Client: How can a small helical protein meet a surface where greasy and aromatic side chains lie among lysines and hydroxyl groups? My target is a putative Fe-S oxidoreductase from Methanolobus: MSTKIRLKDTIIYQIATNILSHYECPSDCPAHCCKAKTIEMDAIDLKELSNVSKAKTEDLDFRVTNSTTYYSLKNPCPFLSESGKCGAYEYRPTICRIYPFNTSPEPGMFTIDPCKMGIIILCDLYKHMMEIEKESVPEHVYIALKECSDIFERNKGIAYNVTGFGFSIEYLKIFSDYLNSK

My starting minibinder is: SPRKEIEEVLQLYFDGKYDEARKKFEELVEKYPEAFEPLKDMFDKVMETRDIKYLADLMLAIEENLPN

Consultant: It has to cover the greasy parts without stranding polar groups. All structures and effects here come from computer prediction, with no laboratory measurement. Each mutant is compared with the baseline, the best design so far.

Client: What do binder mutations Arg50→Asp and Asn65→Asp do?

Consultant: Loop residue Arg50 shares a backbone hydrogen bond with target Thr57, while Asn65 has no lasting contact. Predicted binding is weaker. Asp50 only grazes Thr57, and binder Thr49 loses its bond to target Lys56, suggesting a displaced loop.

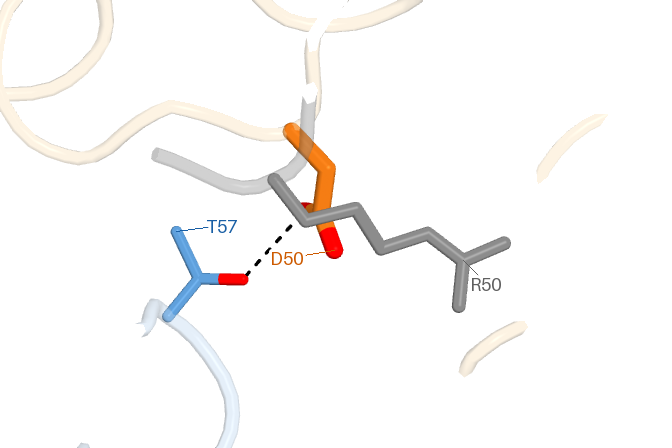
Arg50→Asp near target Thr57, with old side chains gray, new ones orange and target residues blue. Throughout, dashed lines are the polar contacts of just the one model drawn; some don't hold up in repeat predictions, and the text doesn't count them.

Client: What about Arg50→Phe with Leu60→His?

Consultant: Besides the loop position, this changes binder Leu60, which rests on target Ala43 from helix 4. The pair weakens predicted binding. Phe50 keeps the backbone bond, but His60 finds no steady partner, so lost hydrophobic contact may contribute.

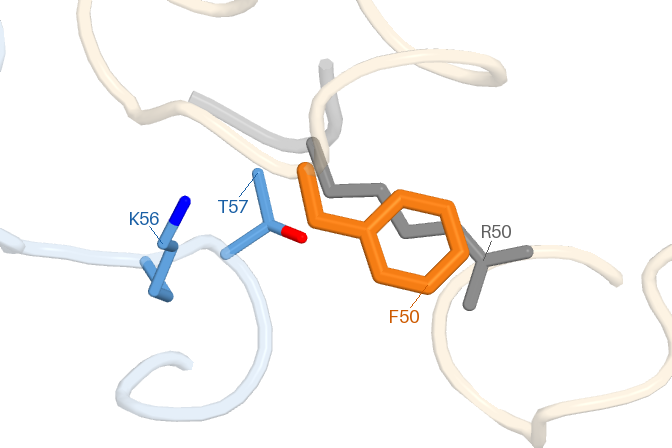
Arg50→Phe near target Lys56 and Thr57.

Client: And Arg50→Ile with Pro67→Val?

Consultant: Arg50 bonds to target Thr57, and Pro67, in the binder's tail, touches target Met1. Again, predicted binding is weaker. Ile50 keeps its bond and meets target Lys56, but Thr49's bond disappears and Val67 hardly reaches Met1. Either mutation could be responsible.

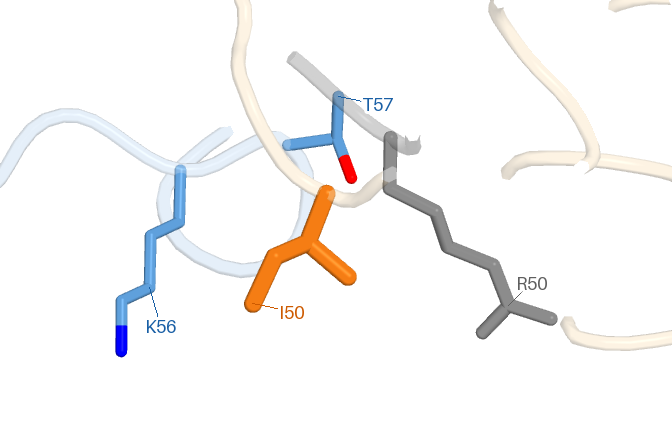
Arg50→Ile beside target Lys56 and Thr57.

Client: How do Leu60→Phe and Glu63→Arg fare?

Consultant: Binder Leu60 touches target Ala43, and Glu63 forms a salt bridge with target Arg6. Binding is predicted to weaken. Phe60 spreads over target Ala43, Ile44 and Lys47, and Arg63 reaches Ala43, but the extra packing may not repay the lost charge pair.

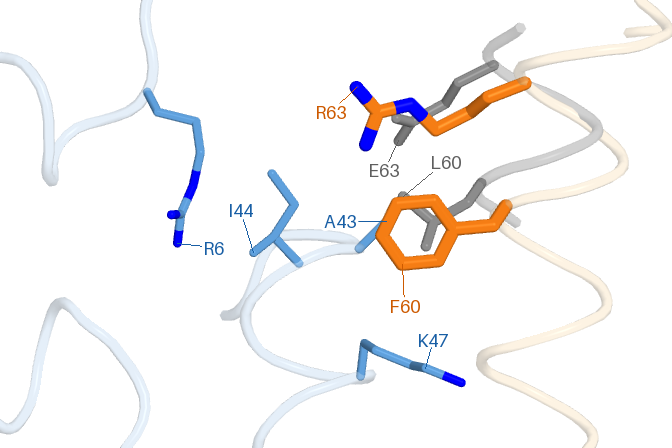
Leu60→Phe and Glu63→Arg with target Arg6, Ala43, Ile44 and Lys47.

Client: What happens with Ile52→Thr and Ala56→Ile?

Consultant: In helix 4, Ile52 nestles among target Leu46, Ser50, Ala55, Lys56 and Leu60, while Ala56 faces target Leu46 and Lys47. Predicted binding is much weaker, with no reliable placement of the binder. Threonine may underfill the pocket, or isoleucine crowd alanine's space.

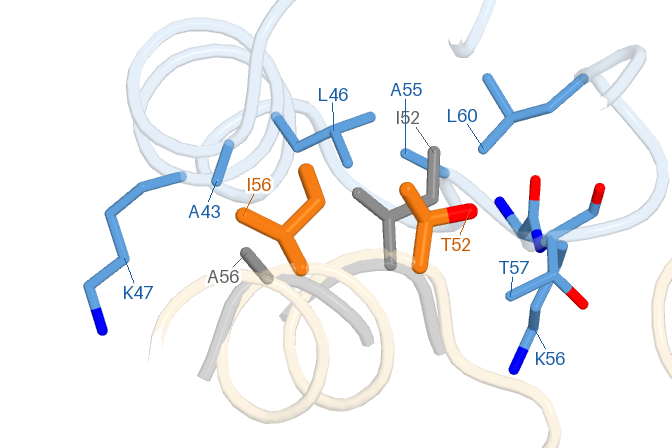
Ile52→Thr and Ala56→Ile overlaid on the baseline pose, near target Leu46, Lys47 and Leu60.

Client: And Leu10→Ile with Gln11→Asp?

Consultant: Both original residues lie against target Phe62 from helix 1. This mutant has weaker predicted binding. Both replacements still touch Phe62, so the contacts leave the loss unexplained.

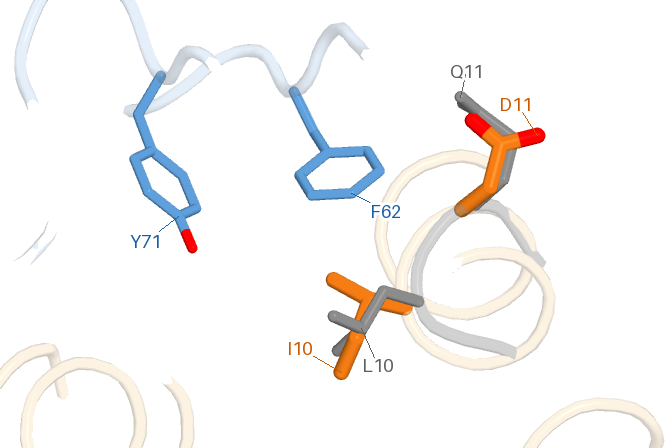
Leu10→Ile and Gln11→Asp near target Phe62 and Tyr71.

Client: What about Arg50→Leu with Asp51→Gln?

Consultant: Next to Arg50's backbone bond, Asp51 brushes target Ala55, Lys56 and Thr57. The prediction is weaker binding. Leu50 still bonds to Thr57, but Gln51 brushes only that residue and Thr49's bond is lost, perhaps because the loop shifts.

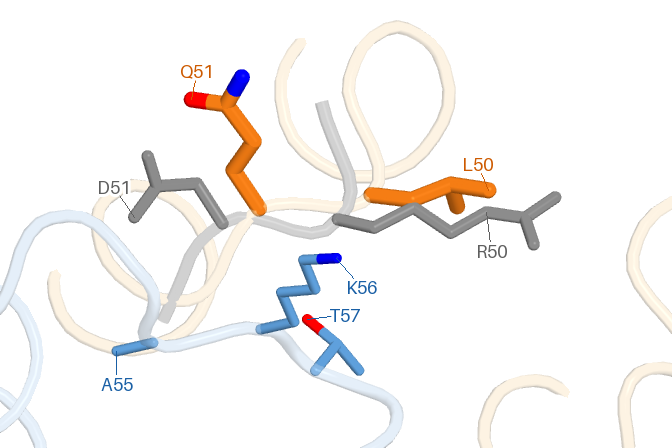
Arg50→Leu and Asp51→Gln beside target Ala55, Lys56 and Thr57.

Client: How about Phe14→Leu with Ile52→His?

Consultant: Phe14 covers target Thr57, Leu60 and Phe62, and Ile52 fills the neighboring pocket. Predicted binding becomes much weaker, and no dependable pose emerges. Shrinking one hydrophobic anchor while making the other polar plausibly undermines the interface.

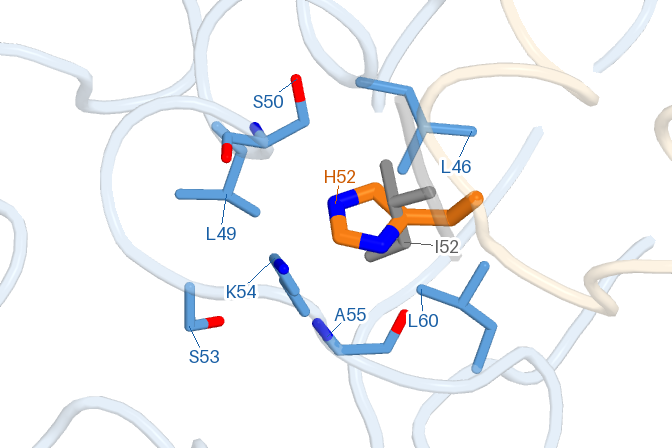
Ile52→His among target residues including Leu46, Ser50, Ala55 and Leu60.

Client: What do Thr49→Tyr and Asp51→Trp do?

Consultant: Thr49, in helix 3, makes a backbone hydrogen bond to target Lys56, and Asp51 skims the same target loop. Much weaker binding is predicted, with the pose uncertain. The large rings may not fit around this turn.

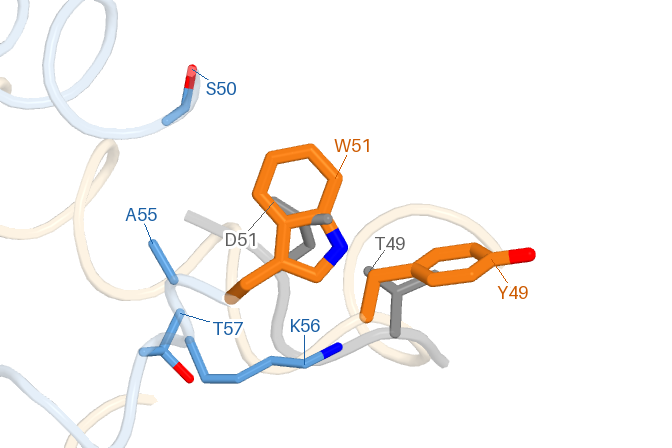
Thr49→Tyr and Asp51→Trp overlaid on the baseline pose, near target Ala55, Lys56 and Thr57.

Client: And Gln11→Asn with Met59→Glu?

Consultant: Gln11 touches target Phe62, and Met59, in helix 4, touches target Tyr71. Predicted binding is stronger, making this the baseline. Asn11 stays on Phe62, while Glu59 contacts target Ala43 and hydrogen bonds to Tyr71. A carboxylate suits tyrosine's hydroxyl, which may explain the gain, though neither mutation is isolated.

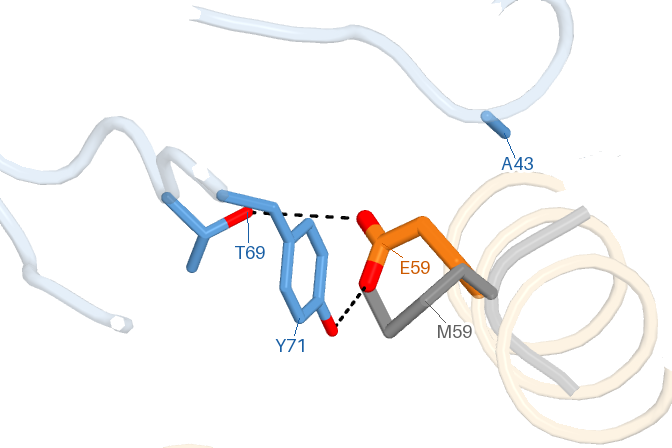
Met59→Glu with target Ala43, Thr69 and Tyr71.

Client: What about Leu10→Thr with Lys53→Leu?

Consultant: Leu10 leans on target Phe62, and Lys53 sits near the like charge of target Lys47. Predicted binding is essentially unchanged, so the baseline stays. Thr10 touches target Phe62 and Tyr71, and Leu53 meets target Lys47 and Ser50. Relieved repulsion might offset binder Glu7's lost contact with target Val64.

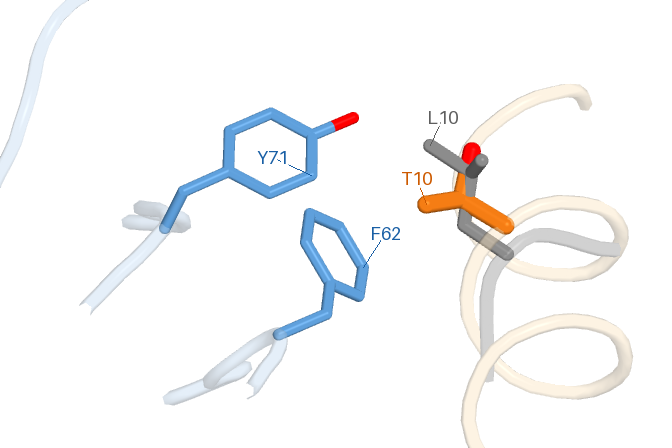
Leu10→Thr near target Phe62 and Tyr71.

Client: How do Leu10→Ile and Glu59→Met fare?

Consultant: Leu10 contacts target Phe62, while Glu59 touches target Ala43 and bonds to Tyr71. Together they make predicted binding much weaker. Ile10 keeps its contact, but Met59 loses Ala43 and the hydrogen bond. That bond probably matters, although Ile10 also appears in an earlier mutant with weaker predicted binding.

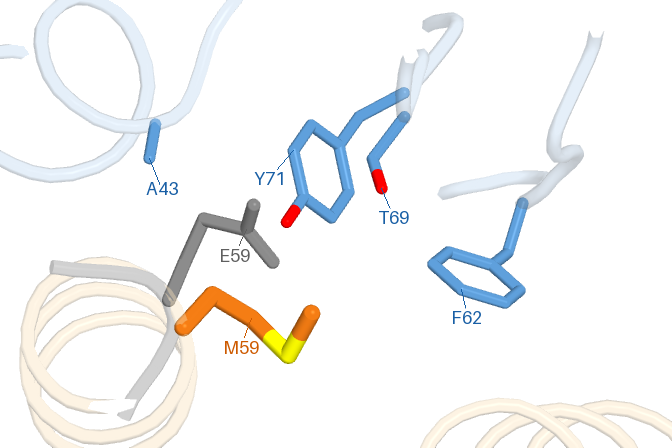
Glu59→Met with target Ala43, Phe62, Thr69 and Tyr71.

Client: And Lys4→Thr with Glu7→Leu?

Consultant: In helix 1, Lys4 has no steady partner, and Glu7 lies against target Val64 and Thr69. Binding is predicted to be stronger, and both mutations join the baseline. Leu7 covers those residues plus target Ser67, which Thr4 grazes and whose backbone now bonds to binder Arg3. Leucine likely suits valine better than a charged group does.

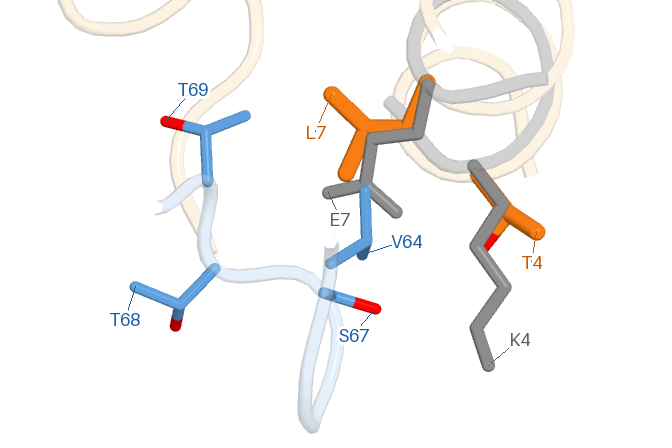
Glu7→Leu and Lys4→Thr beside target Val64, Ser67, Thr68 and Thr69.

Client: What happens with Arg3→Trp and Leu60→Asp?

Consultant: Arg3 bonds to target Ser67's backbone, and binder Leu60 rests on target Ala43. Predicted binding comes out weaker. Trp3 keeps the bond, and Asp60 pairs with target Lys47, but binder Asp57 loses that same salt bridge. Apparently one charge pair replaces another, while the packing on Ala43 goes.

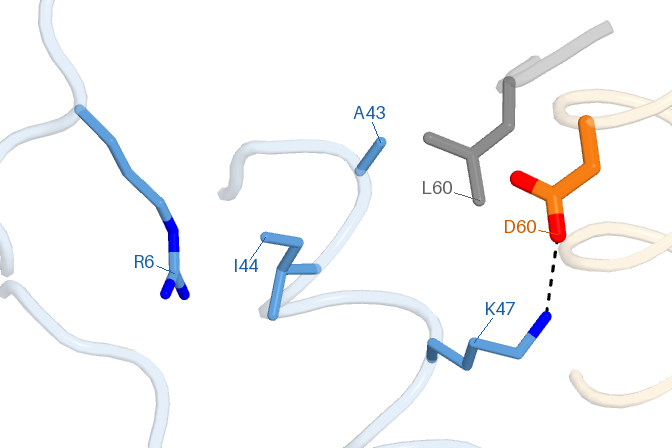
Leu60→Asp near target Arg6, Ala43, Ile44 and Lys47.

Client: What about Phe14→Met with Leu55→Thr?

Consultant: Phe14 now spans target Thr57, Leu60, Phe62 and Tyr71, and Leu55, in helix 4, touches Thr57 and Tyr71. The result is much weaker predicted binding. Met14 keeps those partners, but Thr55 loses Thr57, and binder Tyr13, Thr49 and Arg50 lose their hydrogen bonds. Bulky packing may hold those bonds in register.

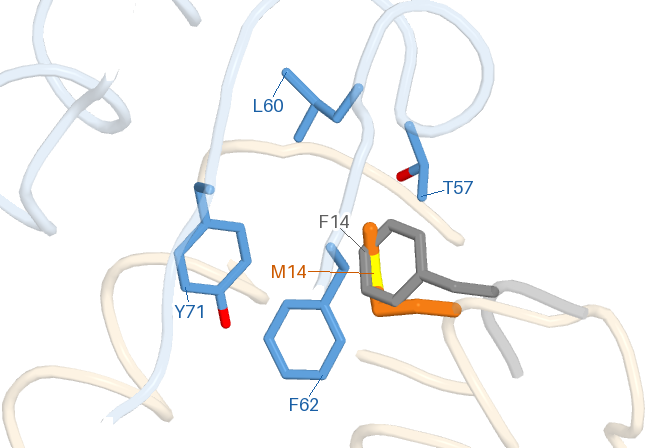
Phe14→Met with target Thr57, Leu60, Phe62 and Tyr71.

Client: And Leu10→Gln with Phe14→Leu?

Consultant: Both original side chains press on target Phe62, with Phe14 covering the wider patch. Predicted binding is far weaker. Gln10 bonds to target Thr69 and Tyr71, but Leu14 loses target Thr57 and Leu60, and binder Tyr13 leaves Thr57. New polar bonds seemingly cannot replace that coverage.

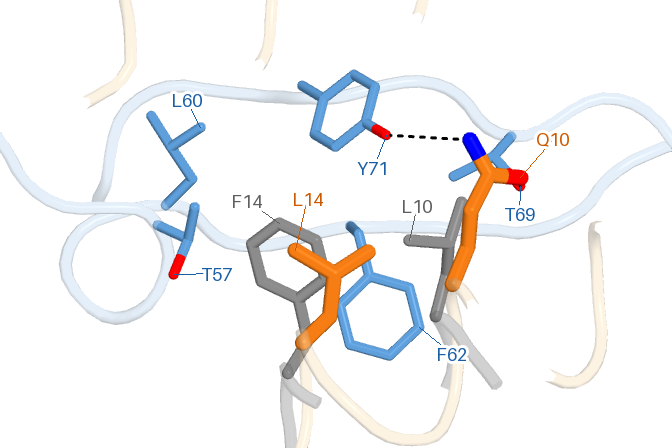
Phe14→Leu and Leu10→Gln near target Thr57, Leu60, Phe62, Thr69 and Tyr71.

Client: Which design is best overall?

Consultant: The one carrying Lys4→Thr, Glu7→Leu, Gln11→Asn and Met59→Glu, with a confidently modelled interface and much stronger predicted binding than the start: SPRTEILEVLNLYFDGKYDEARKKFEELVEKYPEAFEPLKDMFDKVMETRDIKYLADLELAIEENLPN

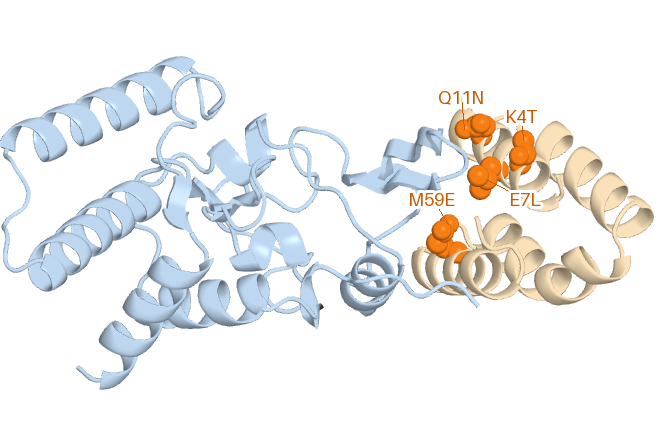
The final complex, with target pale blue, binder pale orange and side chains that differ from the start as orange spheres.

Client: So what does this target want?

Consultant: The predictions favor a hydrophobic center: binder Phe14 over target Leu60 and Phe62, Ile52 in the pocket by target Leu46, and Leu55 against target Thr57 and Tyr71. Around it, they favor small Ala56, leucines at binder positions 7 and 60, and Glu59 bonding to target Thr69 and Tyr71.

They also favor keeping binder residues 49 to 51, where backbone bonds hold target Lys56 and Thr57 and Arg50 pairs with target Glu58 in the final model. They disfavor smaller or polar anchors, bulky rings around that loop, and reversing binder Glu63's charge near target Arg6. Since every mutant carries two mutations, each single-position preference remains an inference.